Biochemist: The target is the biotin carboxylase N-terminal domain-containing protein from Enterobacteriaceae. Its sequence is: MKFSKILVANRGEIAVRVMQTAKAMGYQTVAVYSDADRNARHVQEADEAVYIGASKVSESYLSIAKIIEACKKTGADAVHPGYGFLSENTVFAQACIANQITFI
The starting binder is a nanobody, numbered sequentially along the chain: QVQLQESGGGLVQAGGSLRLSCAASGSISGIWAVGWYRQAPGKEREQVAGILGSSFTKYADSVKGRFTISRDNDTVYLQMNSLKPEDTAVYYCAAMDFGAGPNSRSPIYWGQGTQVTVSS

Predicted structure:
């Protein structure tokens, strides 16, 4: 049984790699997906998946609010942003801290 | 390239304490997930504690309040207090680079294990 939950705020091969690593270490994984990614491999490989919006990244993967709400909805303890998207966004990192979510 | 070696196991009476160490050969840089796992005879391996970086820790319910995971640079520790016979197992540490940069890789490194035996 897994005892910590990590949301991966990314998609594609980046998300799959992070999820496979997290699962091997005993963490539960949460995927997020947009309209463009509903049936993507990273969604299929995660323990849970949360819809975060339209295909446009500004309305999904780059939306701090939607990622934080996905963490709250699933009870994720941490978020791994991958690279790109919100990975270097200090506003997102601070939003995670404010919501007691570890920014990896 | 990273090799892990556990130490600190042994025989202890119930109620006693042990401190396990997991030392890495090579540099641990970046974001690393490190966990302590145990496997008793006839049972599946289970995670007892985990740490991301220096401070994000999680524990199995069976050890919460008794075990503490901590990290000092390249060494990860598991302080095990109030030991019970049920804690008898081979304890393993495992680590992986948890980064996702363009050149990151995510192999999992396992130690050889250290025996902990708790007599009643």
């Amino acid at each position: 049984m897994k005892f910590s939950k990590i949301l991966v705020a990314n998609r594609g091969e980046i998300a799959v790699r992070v999820m496979q690593t997290a699962k091997a270490m005993g963490y539960q994984t949460v995927a997020v997906y947009s309209d463009a990614d509903r049936n993507a491999r990273h969604v299929q490989e995660a323990d849970e998946a949360v819809y975060i919006g339209a295909s446009k990244v500004s309305e999904s993967y780059l939306s701090i609010a939607k990622i934080i709400e996905a963490c709250k909805k699933t009870g994720a303890d941490a978020v791994h942003p991958g690279y790109g998207f919100l990975s270097e966004n200090t506003v997102f990192a601070q939003a995670c801290i404010a919501n007691q979510i570890t920014f990896i | 390239q990273v090799q892990l070696q556990e130490s600190g196991g042994g025989l202890v009476q119930a109620g006693g304490s042990l401190r396990l160490s997991c030392a890495a050969s090579g540099s641990i840089s970046g974001i690393w997930a490190v966990g302590w796992y145990r496997q008793a005879p006839g049972k599946e391996r289970e995670q007892v504690a985990g740490i991301l970086g220096s401070s994000f820790t999680k524990y199995a319910d069976s050890v919460k309040g008794r075990f503490t995971i901590s990290r000092d640079n390249d060494t990860v520790y598991l302080q095990m207090n109030s030991l019970k016979p049920e804690d008898t197992a081979v304890y393993y540490c495992a680590a992986m680079d948890f980064g996702a940069g363009p050149n990151s890789r995510s192999p999992i490194y396992w130690g050889q294990g250290t025996q902990v035996t708790v007599s009643s």
The structures and binding effects discussed here are computed from structure-based models, not measured. First mutant: would G50L/M96H, one swap in CDR2 and one in CDR3, disrupt binding to the target?

Structural biologist: Yes, binding is predicted to be disrupted, so the start remains the best design so far. There, binder Gly50 only grazes target Tyr27, while Met96 rests against Thr21 and Met25. The model finds no reliable placement for the mutant, so its new contacts are unknown. Histidine is more polar than methionine, which may suit Met25 less well, but the two swaps can't be separated.

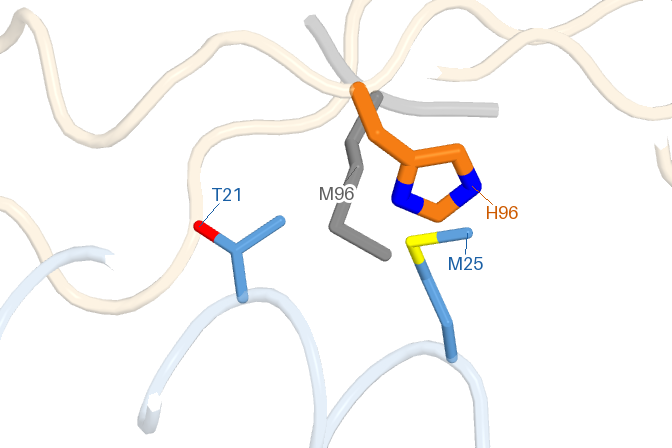
Close-up of M96H near target Thr21 and Met25, with the old side chain gray, the new one orange and the target's residues blue. Here and below, any dashes link polar atoms that lie close in one sampled model; only those that persist from model to model count as bonds in the text.

Biochemist: Take K58V in CDR2 with A100N in CDR3. If K58V/A100N were the only difference from the best design so far, would binding remain the same?

Structural biologist: No, it would be expected to decrease, and the start is kept. Lys58 lies along target Phe3 and Ser4, and the backbone of Ala100 hydrogen-bonds to Arg17. Neither contact can be traced in the mutant, whose predicted placement is uncertain. Perhaps valine, with no charge or hydrogen-bonding group, is a poor match for the polar Ser4. A100N could equally be at fault.

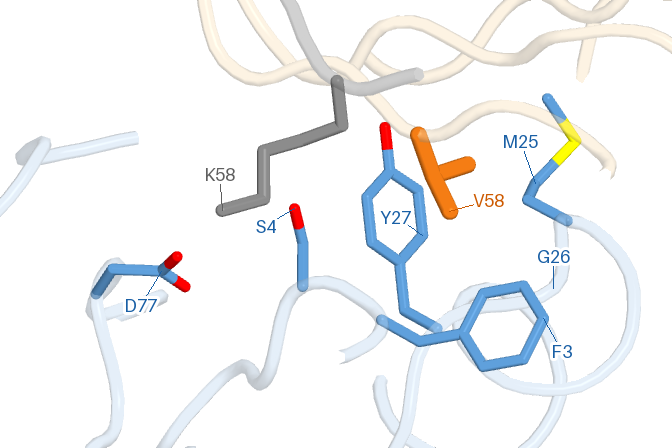
Close-up of K58V, with target Phe3, Ser4, Met25, Gly26, Tyr27 and Asp77.

Biochemist: Now L52Y and K58Y in CDR2, plus P102A in CDR3. Is the L52Y/K58Y/P102A mutant a stronger binder?

Structural biologist: No, it's predicted to be a weaker binder, and the start stands. Leu52 nestles against target Ile6 and Ile104, Lys58 against Phe3 and Ser4, and Pro102 has no lasting contact. The model can't place this mutant with confidence either. One inference is that tyrosine brings extra bulk and a polar hydroxyl to the greasy spot leucine fills.

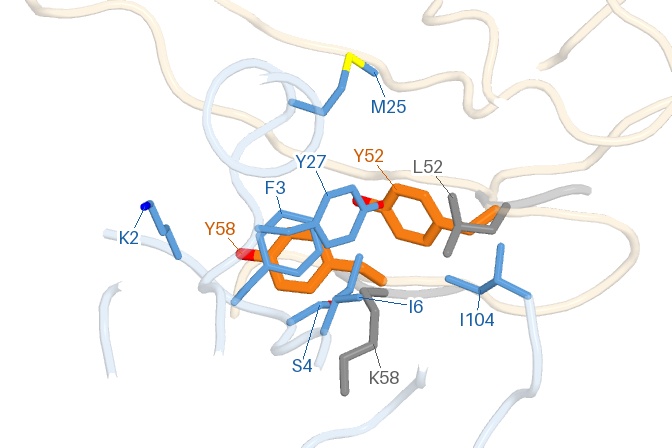
Close-up of L52Y and K58Y laid onto the earlier design's pose, with target Lys2, Phe3, Ser4, Ile6, Met25, Tyr27 and Ile104.

Biochemist: How would binding to the target shift if the binder took on I51Y/L52K/A100W, two swaps in CDR2 and one in CDR3?

Structural biologist: It would probably weaken, so nothing is carried forward. In the start, Ile51 just brushes target Tyr27, Leu52 covers Ile6 and Ile104, and Ala100 offers its backbone to Arg17. Again there is no dependable pose to compare. Lysine's charge is a likely misfit beside two isoleucines, though the tryptophan may share the blame.

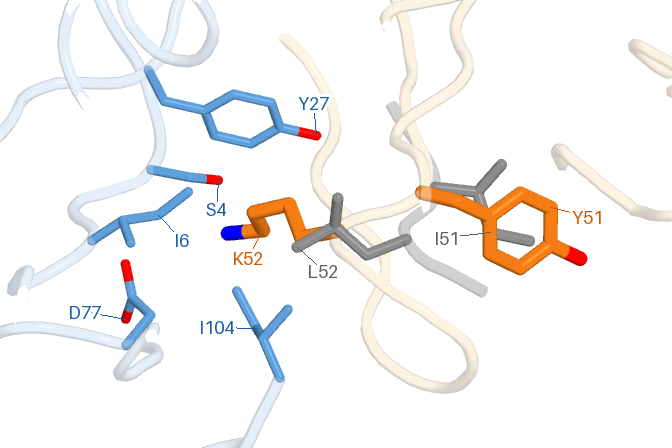
Close-up of L52K and I51Y laid onto the earlier design's pose, with target Ser4, Ile6, Tyr27, Asp77 and Ile104.

Biochemist: Next, F56N in CDR2 and G99L in CDR3. Would F56N/G99L disrupt binding to the target?

Structural biologist: No, it is predicted to enhance binding, and this mutant becomes the best design so far. Phe56 lay against target Asp77, Ala78 and Thr102. Asn56 instead hydrogen-bonds to Ser4, Thr102 and the backbone of Asp77. Gly99 touched nothing steadily, whereas Leu99 rests on Tyr83. Gln47 gains a hydrogen bond to Tyr27, while Gly101 loses its backbone bond to Arg17. Asparagine's polarity plausibly suits this polar patch, but the gain belongs to the pair.

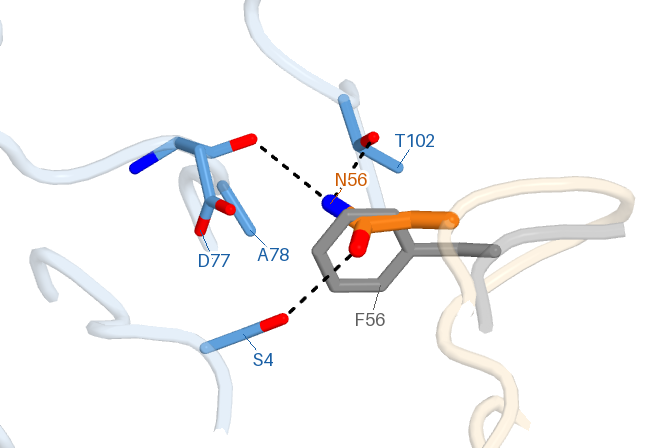
Close-up of F56N, with target Ser4, Asp77, Ala78 and Thr102.

Biochemist: The next mutant puts phenylalanine back at 56 and adds two CDR3 swaps. If N56F/M96Q/P107E were the only difference from the best design so far, would binding remain the same?

Structural biologist: No, it would be expected to decrease sharply, so Asn56 stays. Asn56 holds its hydrogen bonds to Ser4, Thr102 and Asp77; Met96 now covers target Thr21, Met25 and Tyr27; Pro107 skims Thr21. The mutant's placement is too uncertain to show what replaces them. Phenylalanine can't make asparagine's side-chain hydrogen bonds, a plausible part of the loss, but three swaps changed together.

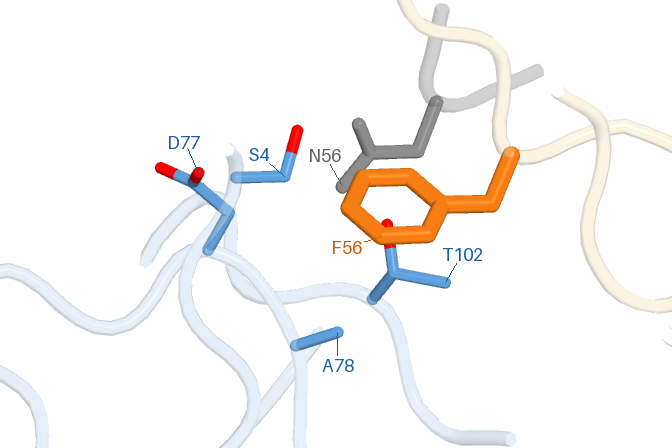
Close-up of N56F, with target Ser4, Asp77, Ala78 and Thr102.

Biochemist: Two CDR2 swaps now, L52N and Y59H. Is the L52N/Y59H mutant a stronger binder?

Structural biologist: No, it's predicted to be a much weaker binder, and the best design so far is unchanged. In it, Leu52 sits against target Ser4, Ile6 and Tyr27, while Tyr59 lightly meets Lys2 and Phe3. The mutant yields no trustworthy pose. Polar asparagine probably makes a poor substitute for leucine beside Ile6, though Y59H may contribute.

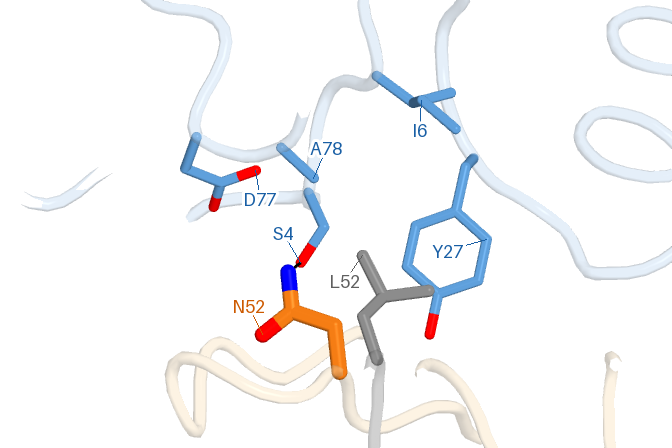
Close-up of L52N, with target Ser4, Ile6, Tyr27, Asp77 and Ala78.

Biochemist: How would binding to the target shift if the binder took on V34A in CDR1 and K58H in CDR2?

Structural biologist: It would probably not shift, and V34A/K58H is not carried forward. Residue 34 grazes target Tyr27 either way. Lys58 touches Phe3 and Ser4 and forms a salt bridge with Asp77; His58 keeps only Ser4, now with a hydrogen bond. Elsewhere, Gln47 loses Tyr27 and Asn56 loses Ser4, while Ala94 gains Met25. Histidine's remaining polar contact may partly make up for the lost salt bridge.

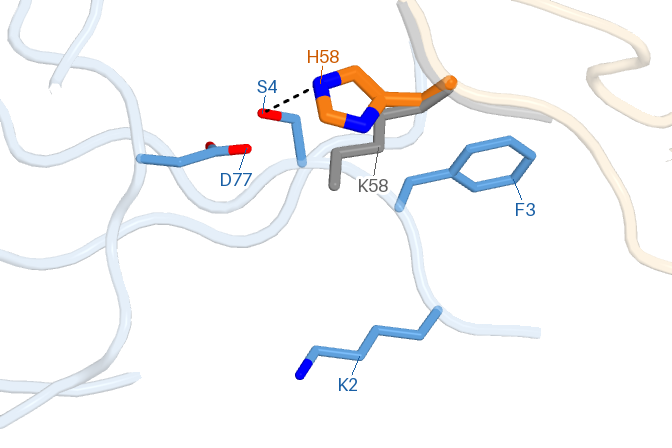
Close-up of K58H, with target Lys2, Phe3, Ser4 and Asp77.

Biochemist: Would K58Y/Y59D/F98W, with two swaps in CDR2 and one in CDR3, disrupt binding to the target?

Structural biologist: Yes, binding is predicted to be disrupted, so the best design so far holds. Tyr58 still covers target Phe3 and Ser4 but has no salt bridge with Asp77. Asp59 grazes Lys2 and no longer Phe3. Phe98 touched His80, Gly82 and Tyr83; Trp98 trades Tyr83 for Val18. Leu99 also leaves Tyr83, and Gln47 loses its bond to Tyr27. The contacts name no single culprit: K58H gave up the same salt bridge at little predicted cost.

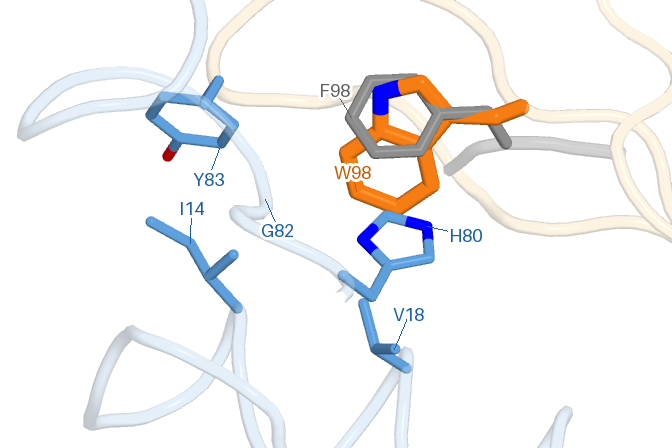
Close-up of F98W, with target Ile14, Val18, His80, Gly82 and Tyr83.

Biochemist: Back to CDR2, with lysine at 52 and leucine at 56. If L52K/N56L were the only difference from the best design so far, would binding remain the same?

Structural biologist: No, it would be expected to fall far, and both original residues stay. Leu52 has its contacts with target Ser4, Ile6 and Tyr27, and Asn56 its hydrogen bonds to Ser4, Thr102 and Asp77. No confident arrangement emerges for the mutant. The pair puts a charge where a greasy side chain sat and a greasy one where a polar one sat, which may well explain the loss.

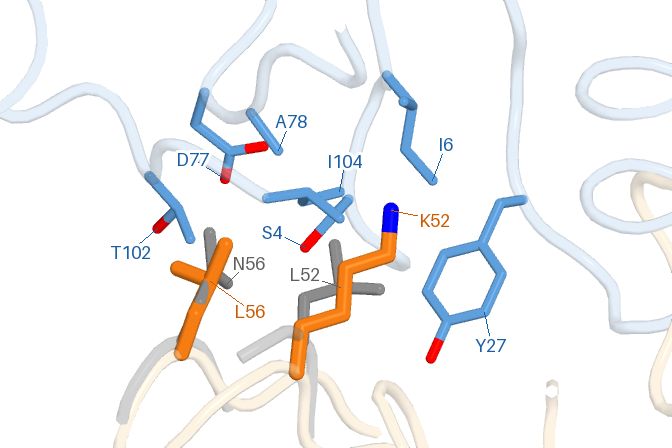
Close-up of L52K and N56L laid onto the earlier design's pose, with target Ser4, Ile6, Tyr27, Asp77, Ala78, Thr102 and Ile104.

Biochemist: Two CDR3 swaps, F98L and P107Q. Is the F98L/P107Q mutant a stronger binder?

Structural biologist: No, it's predicted to bind about as well, and the best design so far is retained. Leu98 still meets target His80 and Tyr83, exchanging Gly82 for Ile14. Gln107 loses Pro107's slight touch on Thr21, and Leu99 comes away from Tyr83. Leucine is smaller than phenylalanine but also greasy, which may be enough here.

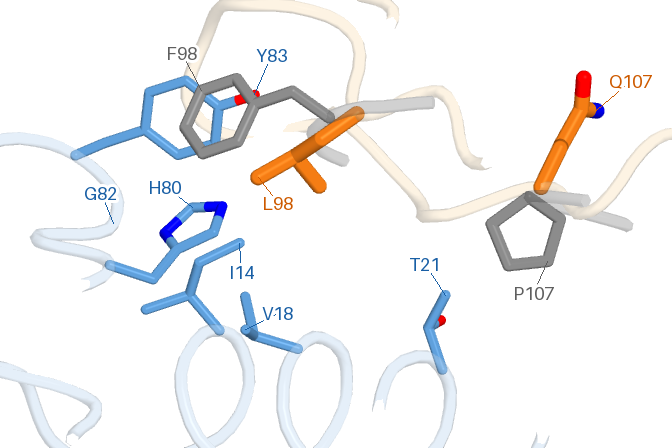
Close-up of F98L and P107Q, with target Ile14, Val18, Thr21, His80, Gly82 and Tyr83.

Biochemist: How would binding to the target shift if the binder took on S55T in CDR2 and D97E in CDR3, each a small change that keeps the residue's character?

Structural biologist: It would probably strengthen, and S55T/D97E joins the best design so far. The contacts don't explain why. Neither position touches the target steadily before or after, and the model even loses two contacts elsewhere: Ala60 with target Phe3, and Leu99 with Tyr83.

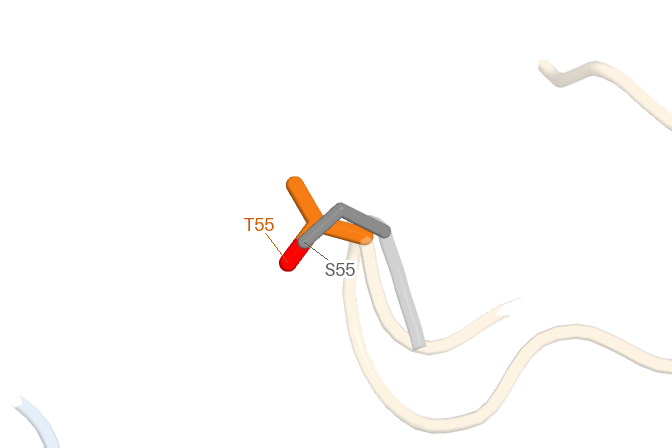
Close-up of S55T, with no target residue close enough to be drawn.

Biochemist: Would M96Q/G101S, both in CDR3, disrupt binding to the target?

Structural biologist: Yes, binding is predicted to be badly disrupted, and neither swap is kept. Gln96 still lies on target Thr21 and Met25 but loses Tyr27. Ser101 gains a backbone hydrogen bond to Tyr83. Around them, Tyr37 leaves Met25, Gln47 loses its bond to Tyr27, and the backbone of Ser106 loses Thr21. Glutamine's polarity may fit poorly against Met25, though G101S is not cleared.

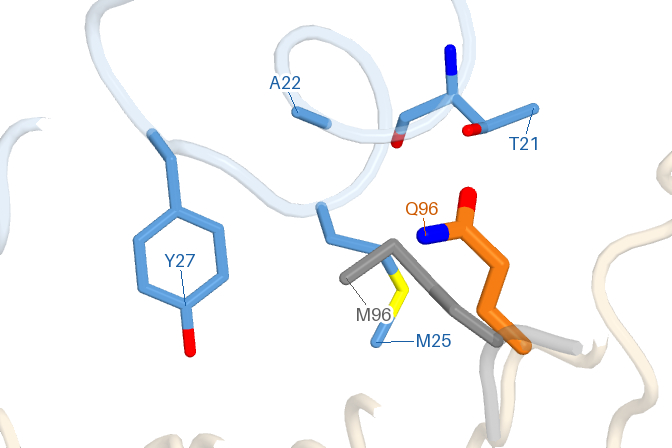
Close-up of M96Q, with target Thr21, Ala22, Met25 and Tyr27.

Biochemist: Y59V in CDR2 comes with P102I in CDR3. If Y59V/P102I were the only difference from the best design so far, would binding remain the same?

Structural biologist: No, it would be expected to decrease, so Tyr59 and Pro102 remain. The swapped positions themselves say little: residue 59 grazes target Phe3 in both designs, with Val59 also brushing Met1, and residue 102 has no steady contact in either. The visible losses are elsewhere, as Phe98 leaves Ile14 and Val18 and Gln47 loses Tyr27. How the swaps would cause that is unclear.

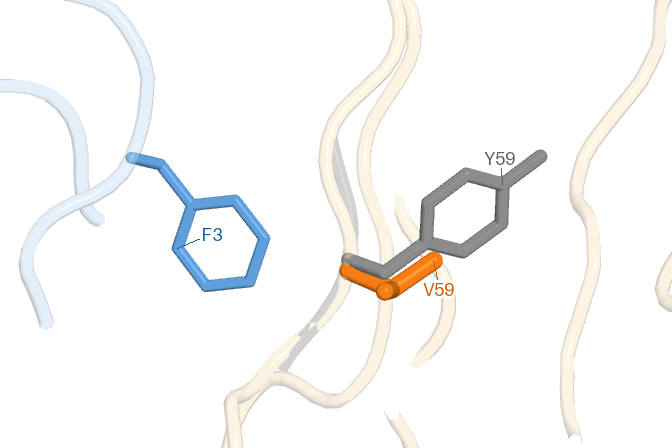
Close-up of Y59V, with target Phe3.

Biochemist: Next are neighbors in CDR3, A100R and G101L. Is the A100R/G101L mutant a stronger binder?

Structural biologist: No, it's predicted to be a weaker binder, and the best design so far stays put. Ala100 rests on target Tyr83, which Arg100 only skims. Leu101 gains Ile14, Arg17 and Tyr83, yet Phe98 gives up Ile14 and Val18, and the backbone of Ser106 loses Thr21. Size is a possible reason: arginine, like the asparagine and tryptophan tried earlier at 100, is bulkier than alanine.

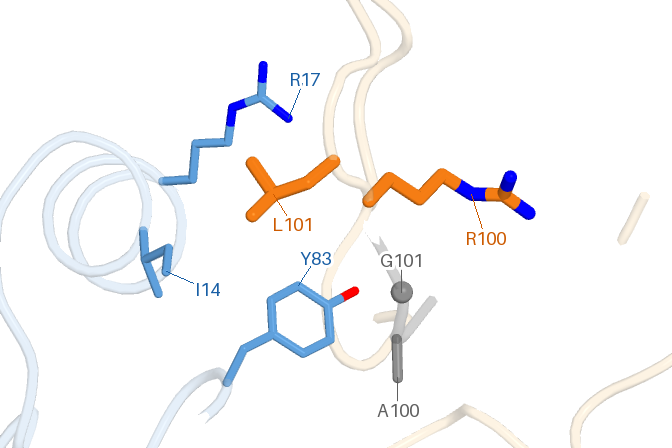
Close-up of G101L and A100R, the old binder laid onto the new pose, with target Ile14, Arg17 and Tyr83.

Biochemist: How would binding to the target shift if the binder took on G50F/K58Y/S104Q, two swaps in CDR2 and one in CDR3?

Structural biologist: It would likely weaken a great deal, and none of the three is adopted. Gly50 grazes target Phe3 and Tyr27, Lys58 touches Phe3 and Ser4 and pairs with Asp77, and Ser104 brushes Arg17. The mutant has no reliable pose. Phenylalanine is far larger than glycine and may simply not fit at 50, but the swaps weren't tested apart.

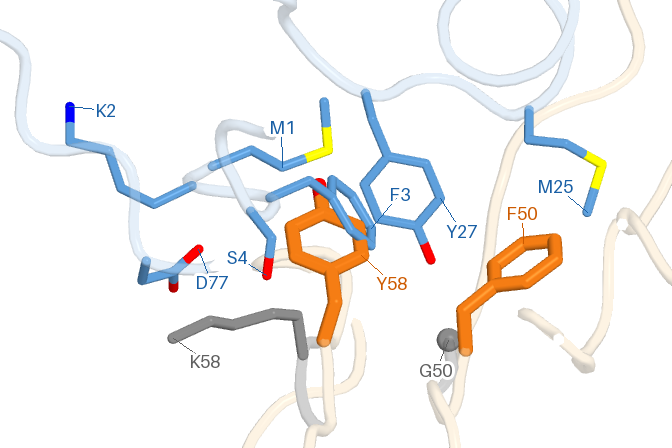
Close-up of K58Y and G50F laid onto the earlier design's pose, with target Met1, Lys2, Phe3, Ser4, Met25, Tyr27 and Asp77.

Biochemist: Would I31N/N103L/S104R, one swap in CDR1 and two in CDR3, disrupt binding to the target?

Structural biologist: No, it is predicted to enhance binding greatly, and it becomes the best design so far. Ile31 had no steady contact; Asn31 hydrogen-bonds to target His80. Leu103 gains a backbone hydrogen bond to Arg17, which residue 104 merely grazes before and after. The whole pose shifts: Trp32 leaves Ile6, His80 and Ile104, while Ala33 meets Met25 and Lys58 bonds to Met25's backbone. Asparagine can hydrogen-bond through its side chain where isoleucine can't, a likely contributor, but the credit is shared.

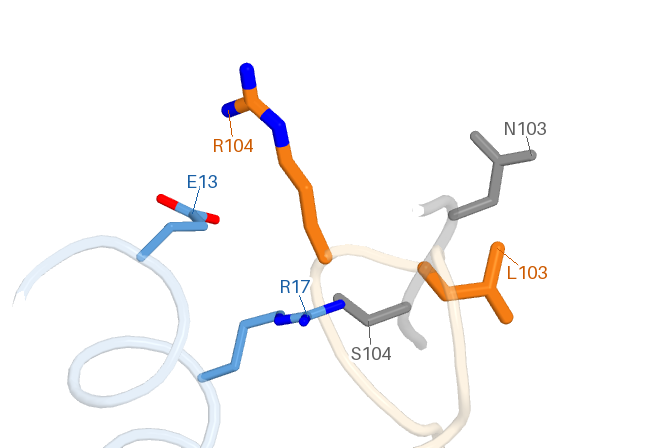
Close-up of S104R and N103L, the old binder laid onto the new pose, with target Glu13 and Arg17.

Biochemist: V34S in CDR1 is paired with L103Y in CDR3. If V34S/L103Y were the only difference from the best design so far, would binding remain the same?

Structural biologist: Yes, it would be expected to remain the same, so Val34 and Leu103 are kept. Residue 34 grazes target Met25 either way. Tyr103 loses the backbone bond to Arg17 and only brushes it, and Lys58 loses Met25's backbone. In return, the backbones of Ile51 and Phe98 gain bonds to Tyr27 and Thr21, which may balance the account.

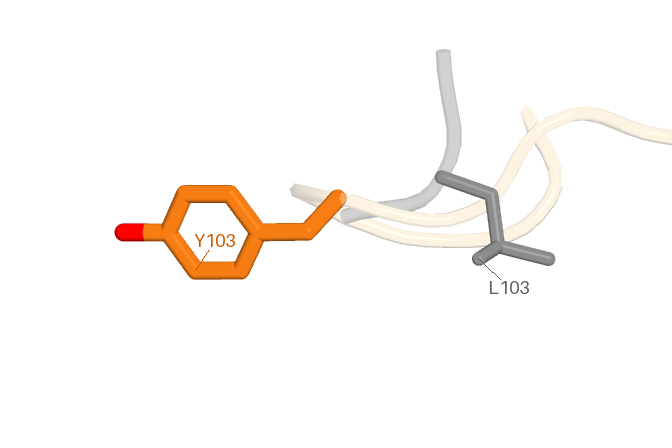
Close-up of L103Y, with no target residue close enough to be drawn.

Biochemist: Which design comes out best overall?

Structural biologist: The I31N/N103L/S104R mutant, which also carries F56N, G99L, S55T and D97E. It is predicted to bind far more strongly than the start.
Its sequence is: QVQLQESGGGLVQAGGSLRLSCAASGSISGNWAVGWYRQAPGKEREQVAGILGSTNTKYADSVKGRFTISRDNDTVYLQMNSLKPEDTAVYYCAAMEFLAGPLRRSPIYWGQGTQVTVSS

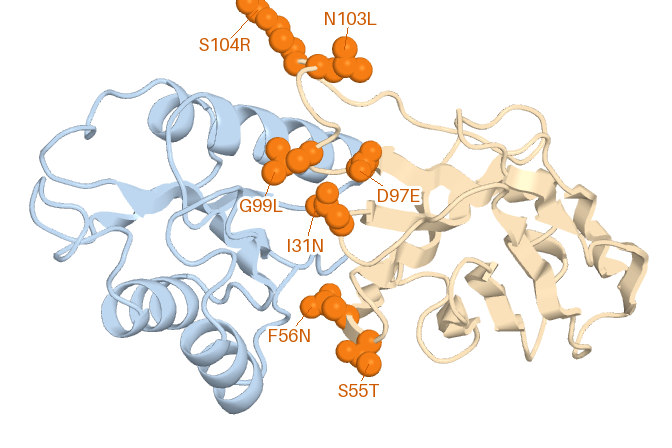
The whole final complex, target pale blue and binder pale orange, with the side chains that differ from the start as orange spheres.

Biochemist: So what does this target want from a binder?

Structural biologist: The predictions favor a greasy core with polar contacts around it. Leucine at 52 meets target Ile6, Tyr27 and Ile104; tyrosine, lysine and asparagine there all came with losses. Methionine at 96 covers Thr21, Ala24 and Met25, and histidine or glutamine did no better. At 98, phenylalanine reaches Ile6, Val18 and His80; leucine seems tolerated, while tryptophan appeared only in a weaker mutant.

Biochemist: And the polar positions?

Structural biologist: Asparagine at 56 is favored for hydrogen bonds to Asp77 and Thr102, over phenylalanine or leucine. Asparagine at 31 can reach His80. Lysine at 58 suits the stretch from Phe3 to Tyr27; histidine looks acceptable, but valine and tyrosine came with losses. Gln47, never varied, bonds to Met25's backbone.

Biochemist: What should be avoided?

Structural biologist: Bulk at 50 and 100, where glycine and alanine outlast every larger residue tried, and charge at 52. Changes at 59 and 101 also came only with losses. Leucine at 99 and 103 arrived in improved mutants, though tyrosine at 103 looks equivalent. Most of these swaps traveled in company, so each lesson is a lead to test singly, and real binding remains unknown.